# An antibody Fv against a TusA family sulfurtransferase

The starting design was an antibody Fv set against a TusA family sulfurtransferase from a Candidatus Rokubacteria bacterium, which it met mostly through VH.

Target sequence: MPGADLKLDCVGLFCPMPVLKTREAMRRLEPGQILEMTSDDPASEADVRSWTTRTGNELMEIDRNGATFRFLIRKAR

Starting design: VH: QVQLQQSGAELVKPGASVKLSCKASGYSGEYLLMYWVKQRPGQGLEWIGEINSYSGKTNFNEKFKSKATLTVDKSSSTAYMQLSSLTSEDSAVYYCTRGYNFEYWGQGTLVTVSA VL: DIQMTQSPASLSVSVGETVTITCRASENIGDALAWYQQKQGKSPQLLVYAASKLADGVPSRFSGSGSGTQYSLKINSLQSEDFGSYYCQHSYDIPRTFGGGTKLEIK

Numbering is sequential along each chain. CDR-H1 lay along a target strand, with VH L32 and E30 forming backbone hydrogen bonds to target M60 and I62. In CDR-H2, VH E50 formed a salt bridge with target R74, VH N52 hydrogen-bonded to target E58 and L59, and VH Y54 reached the target helix at R49 and T53. VH Y100 in CDR-H3 covered a hydrophobic patch of target P2, I34, M60 and L72.

Every structure and binding outcome here came from prediction, and none was measured. Each variant was built on the best design so far, the incumbent, and compared with it.

## VH Y31->F, L33->Y, Y54->W and VL Y49->S

Computed binding went down with these four mutations. VH Y33 added a hydrogen bond to target E58, but VH W54 lacked the tyrosine's bond to target T53. VH F31 and VL S49 let go of target E61 and M1, respectively. The pose shifted, and CDR-H1 lost its backbone bonds to target M60 and I62. That broken pairing plausibly outweighed the new contacts, though no single mutation can be blamed.

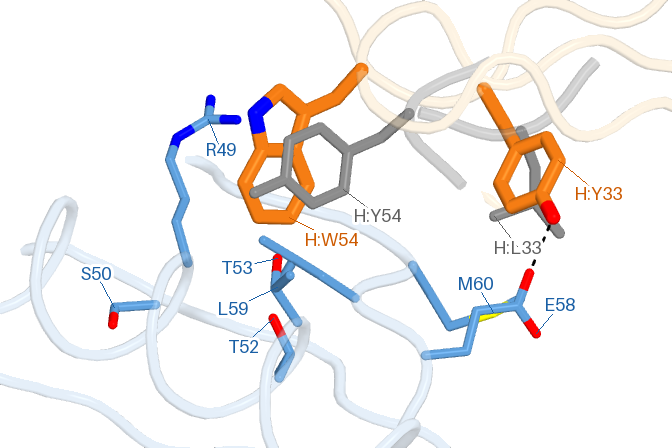
VH L33->Y and Y54->W near target R49, T53, E58 and M60, with old side chains gray, new ones orange and target residues blue. The close-ups each come from a single predicted structure, whose polar contacts are dashed; a bond that most other predictions lack is treated as absent in the text.

## VH L32->R and Y100->F

This pair left computed binding about level, and the incumbent stayed. VH F100 covered the same hydrophobic patch, suggesting that the tyrosine hydroxyl was dispensable. VH R32 brought a positive charge near target R49, yet kept the backbone bond and still lay against target L59 and M60. Arginine's long aliphatic stem can partly stand in for leucine.

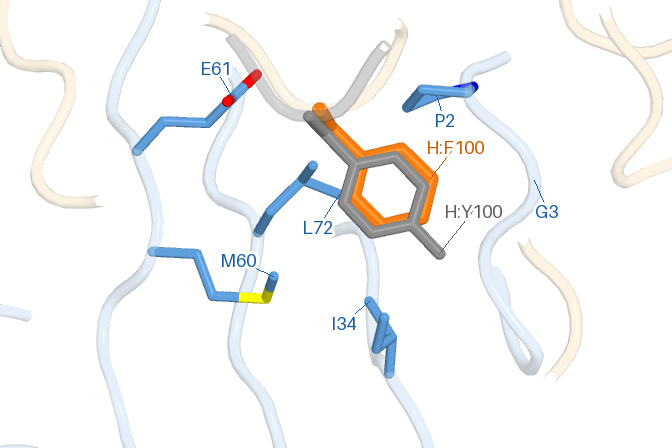
VH Y100->F among target P2, G3, I34, M60 and L72.

## VH Y100->E and VL Y49->N

These two mutations sent computed binding far down. The variant could not be placed reliably on the target, so its contacts are unknown. VH Y100 had occupied a nonpolar patch beside target E61, where a carboxylate would probably be costly to bury. The framework residue VL Y49 had rested against target M1, and its replacement may also have mattered.

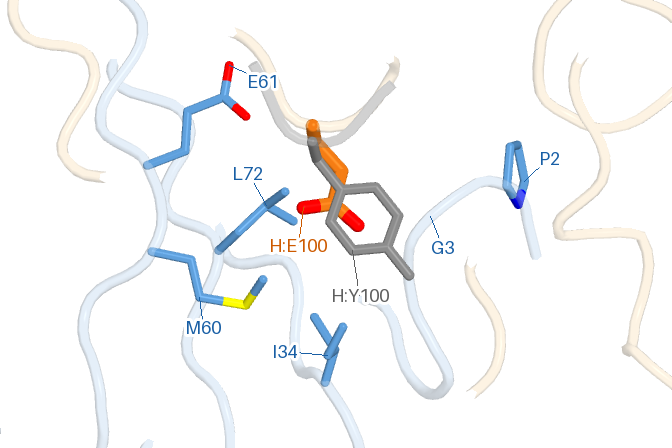
VH Y100->E with target P2, I34, M60, E61 and L72.

## VH G29->V and L33->I

Computed binding went up, making this variant the incumbent. Where glycine had made no lasting contact, VH V29 leaned on target D63, while VH I33 kept the contact with target M60. Salt bridges appeared between VH E30 and target R64 and between VL D93 and target R77. Both new residues are beta-branched and favor an extended backbone, which may suit a loop lying along a strand.

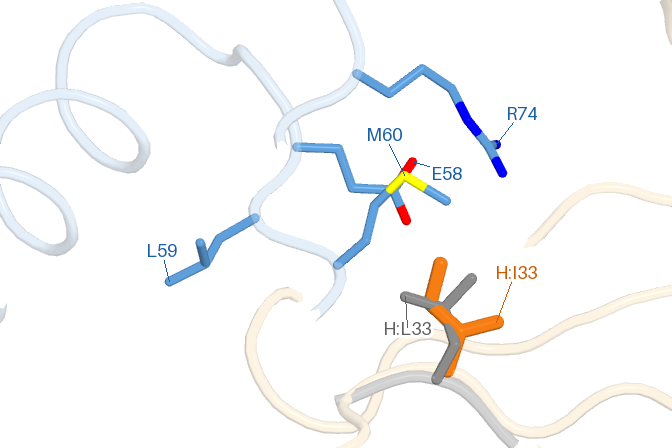
VH L33->I beside target E58, L59, M60 and R74.

## VH S28->G, Y54->Q, Y100->A and VL A32->S

Together these mutations raised computed binding, and all four were carried forward. VH Q54 hydrogen-bonded to target R49 and T52, replacing tyrosine's bonds to target T53 and the R49 backbone. A flexible amide plausibly suits this polar helix face.

VH A100 only grazed the patch that the ring had covered, so an aromatic residue was evidently not required there. Neither VH G28 nor VL S32 made steady contact. Elsewhere, VH V29 and L32 settled against target E61, and VL I94 against target R77. The gain belongs to the set as a whole.

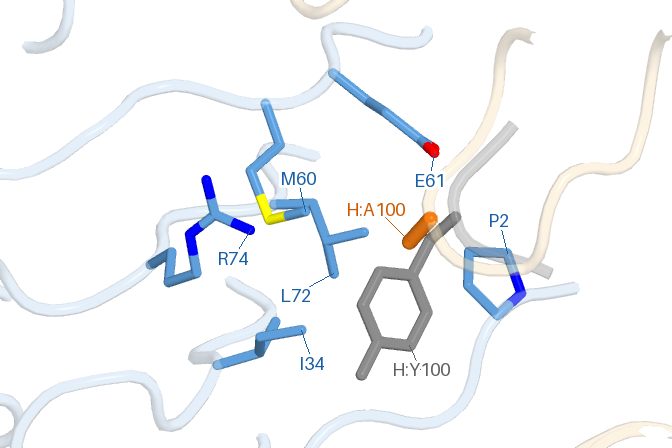
VH Y100->A facing target P2, I34, M60, E61 and L72.

## VH N52->F and VL Y49->T

With this pair, computed binding fell steeply, and no dependable pose emerged. In the incumbent, VH N52 hydrogen-bonded to the backbone of target L59, and VL Y49 engaged target M1 and P2. Phenylalanine's side chain cannot make that bond, and threonine has less reach than tyosine, so either change could have been responsible.

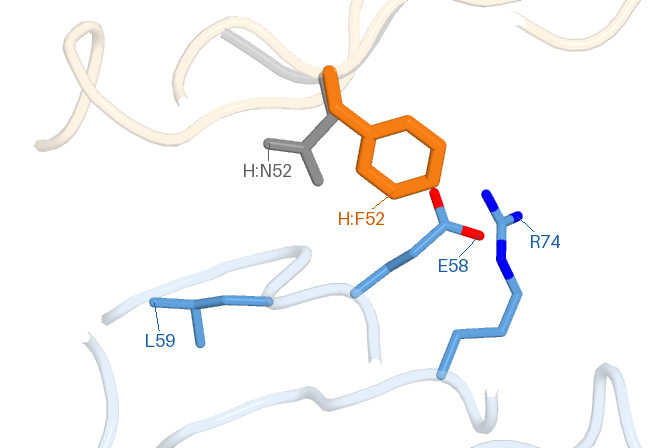
VH N52->F, laid onto the earlier design's pose, near target E58, L59 and R74.

## VH Y31->I and E50->D

A large drop in computed binding followed these mutations. VH I31 still touched target E61, but VH D50 lost the salt bridge to target R74. Aspartate keeps the charge but is one methylene shorter, so reach may have been the problem. VH N52 also lost its bond to target L59, and new backbone bonds from CDR-H1 did not compensate.

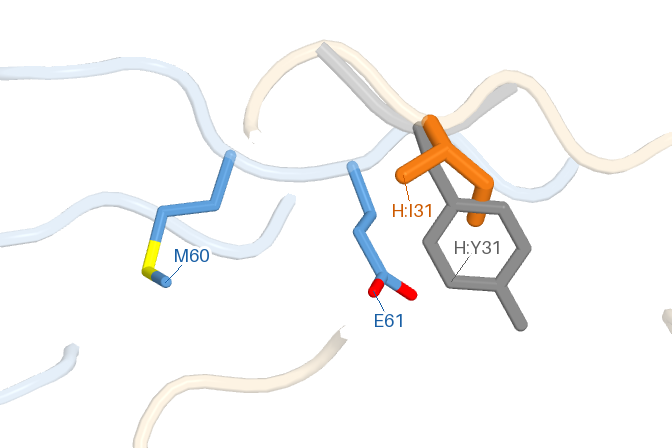
VH Y31->I next to target M60 and E61.

## VH V29->N, E30->M, L32->W and Q54->I

Computed binding went far down for this variant. VH M30 kept the backbone bond to target I62 but gave up salt bridges to target R49 and R64. VH N29 and W32 only brushed the strand their predecessors had rested on, and VH I54 traded hydrogen bonds to the helix for contact with target L59 and I62. The pose moved, and VH E50 parted from target R74. Added hydrophobic contact seems to have been a poor substitute for these polar pairings.

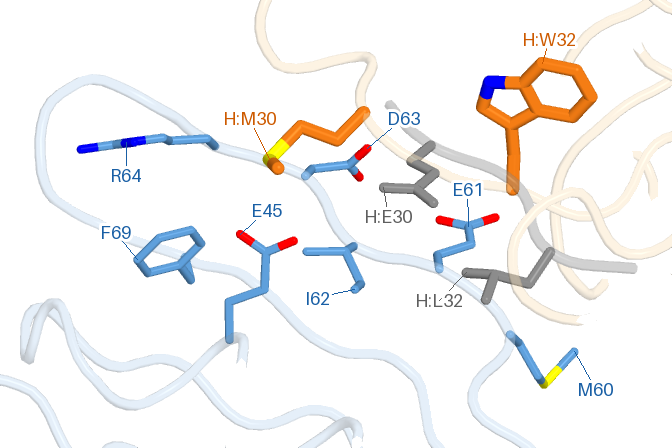
VH E30->M and L32->W along target M60, E61, I62, R64 and F69.

## VH N101->V and VL P95->V

These two valines moved computed binding up and gave a new incumbent. VH V101 sat against target P2 as asparagine had, perhaps offering a better nonpolar match to the proline ring. VL V95 only skimmed target R77. The benefit may also have been indirect: VH N52 and N59 gained hydrogen bonds to target E58, and VH L32 reached target I62, although VL Y49 released target M1.

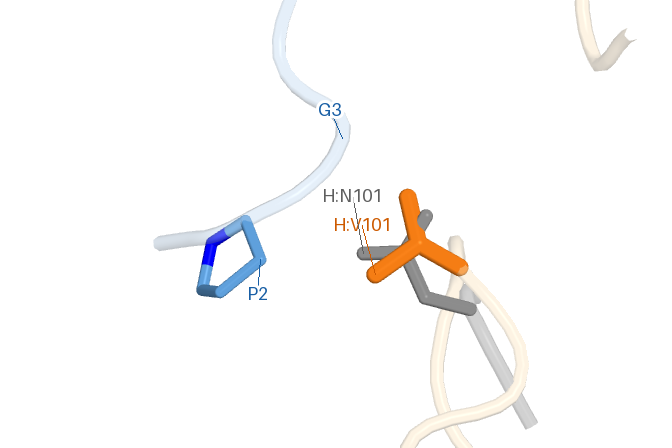
VH N101->V beside target P2 and G3.

## VH E30->Y and K57->W

Exchanging these charged residues for aromatics lowered computed binding. VH Y30 retained the backbone bond to target I62 but lost the salt bridges to target R49 and R64. VH W57 scarcely met target E58, with which lysine had formed a salt bridge. With no other contacts changing, the missing charge pairs are the likely cause.

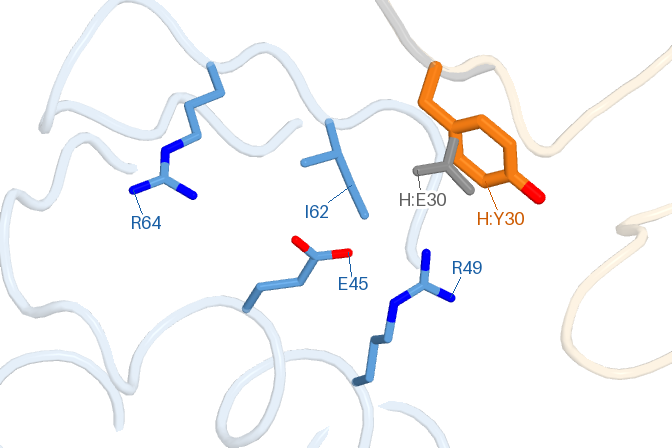
VH E30->Y among target E45, R49, I62 and R64.

## VH N52->K and VL R96->Y

Computed binding dropped sharply with these mutations, and the complex could not be modelled with confidence. VL R96 had been close to target R74, so removing its charge might have eased repulsion. VH N52, however, had hydrogen-bonded to target E58 and the L59 backbone, a geometry that a long lysine probably could not reproduce. Both variants that replaced this asparagine fared badly, though each carried a second mutation.

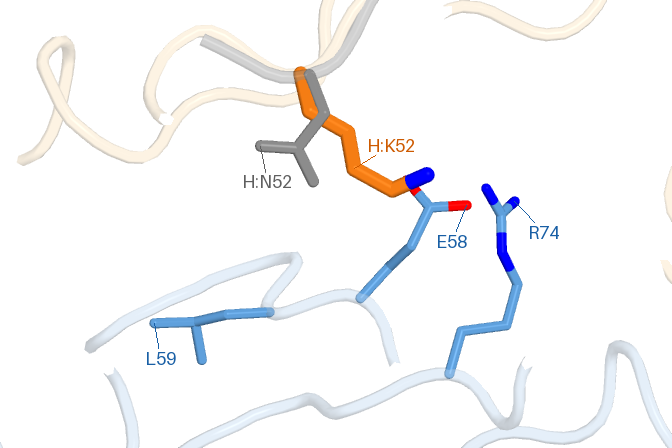
VH N52->K, overlaid on the earlier design's pose, with target E58, L59 and R74.

## VH Y31->W and V101->I

Enlarging these two side chains took computed binding down. VH W31 still lay against target E61, and VH I101 against target P2. The contacts do not explain the decline.

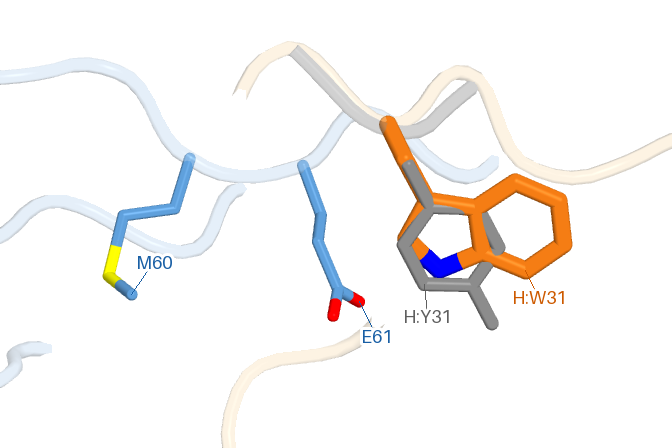
VH Y31->W by target M60 and E61.

## VH E50->L and N59->L

The two leucines brought computed binding far down. VH L50 could not form the salt bridge to target R74, and VH L59 lost the hydrogen bond to target E58. VH K57 also came away from that glutamate. This charged corner of the target appears to need polar partners.

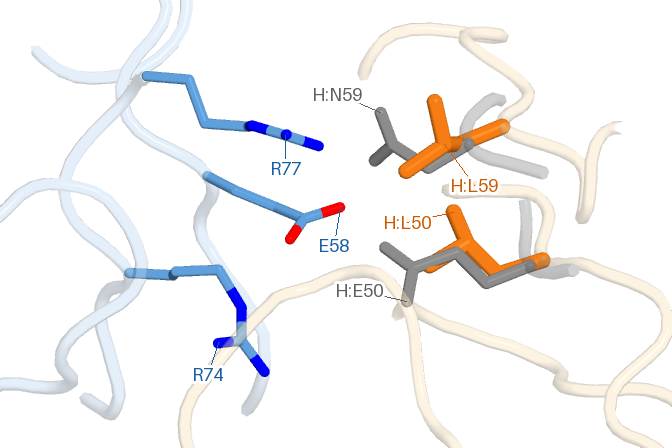
VH E50->L and N59->L opposite target E58, R74 and R77.

## VL Y92->F and D93->T

Computed binding was essentially unchanged, and these CDR-L3 mutations were not kept. VL F92 grazed target P31, G32 and Q33 just as tyrosine had. VL T93 lost the salt bridge to target R77, suggesting that this pairing with the target's last residue contributed little.

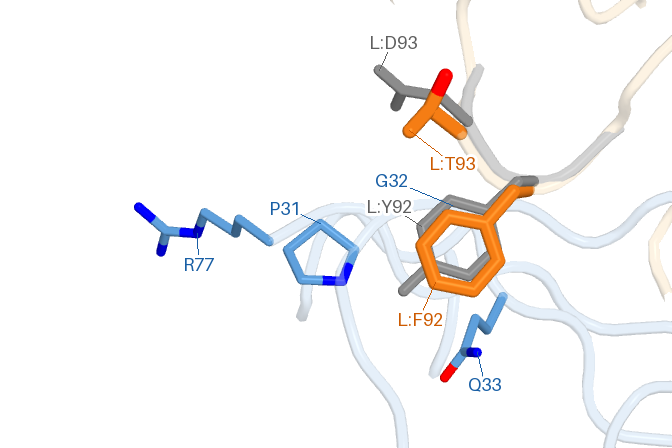
VL Y92->F and D93->T near target P31, G32, Q33 and R77.

## VH G99->L and VL Y92->F

For this pair, computed binding went down by a wide margin. VL F92 again made only glancing contact and had been tolerated in the preceding variant, which points toward VH L99. The leucine pressed against target E61, while neighboring VH A100 lost its backbone hydrogen bond to that residue and VH N59 lost its bond to target E58. Glycine probably gave CDR-H3 room to approach the strand.

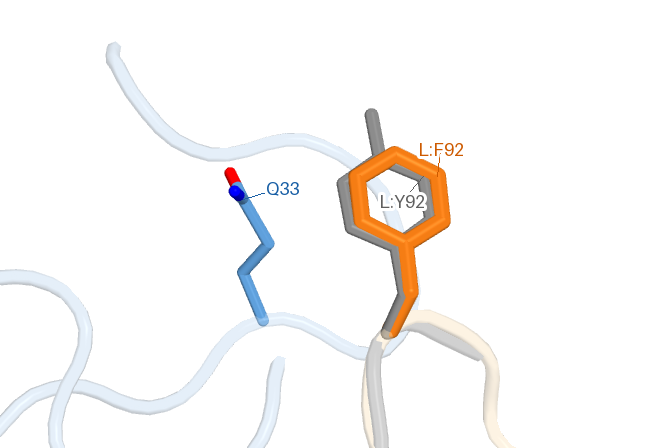
VL Y92->F beside target Q33.

## The final design

The best design was the variant that introduced VH N101->V and VL P95->V. It also carried VH S28->G, G29->V, L33->I, Y54->Q and Y100->A, plus VL A32->S. Its computed binding was far above that of the start, and its interface was predicted with confidence.

Final design: VH: QVQLQQSGAELVKPGASVKLSCKASGYGVEYLIMYWVKQRPGQGLEWIGEINSQSGKTNFNEKFKSKATLTVDKSSSTAYMQLSSLTSEDSAVYYCTRGAVFEYWGQGTLVTVSA VL: DIQMTQSPASLSVSVGETVTITCRASENIGDSLAWYQQKQGKSPQLLVYAASKLADGVPSRFSGSGSGTQYSLKINSLQSEDFGSYYCQHSYDIVRTFGGGTKLEIK

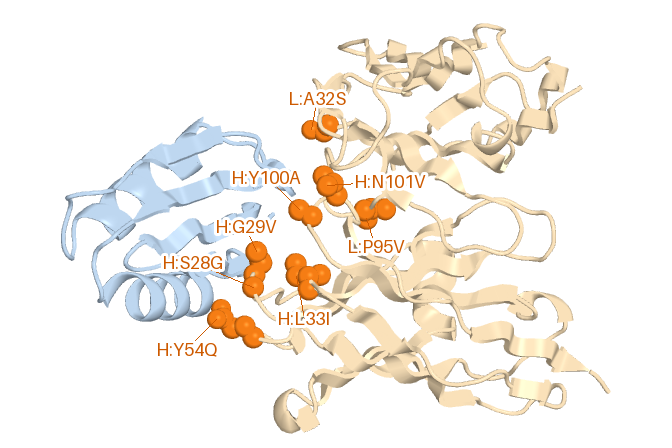
The whole final complex, with the target pale blue, the binder pale orange and side chains that differ from the start as orange spheres.

## What this target wants from a binder

The predictions favor a CDR-H1 that pairs with the backbone of target M60 and I62, with medium-sized aliphatic side chains at VH 29, 32 and 33 and tyrosine retained at VH 31. Around that strand they favor polar partners: VH E30 for target R49 and R64, VH E50 for target R74, VH Q54 for target R49 and T52, and VH N52, K57 and N59 for target E58. In CDR-H3 they favor glycine at VH 99, an uncharged residue at VH 100, where alanine sufficed, and valine at VH 101 against target P2.

Because mutations came in groups, these preferences are inferences. The predictions argue against replacing the polar VH partners with hydrophobic residues, shortening VH E50, adding bulk at VH 52 or 99, and placing an acid on the hydrophobic patch.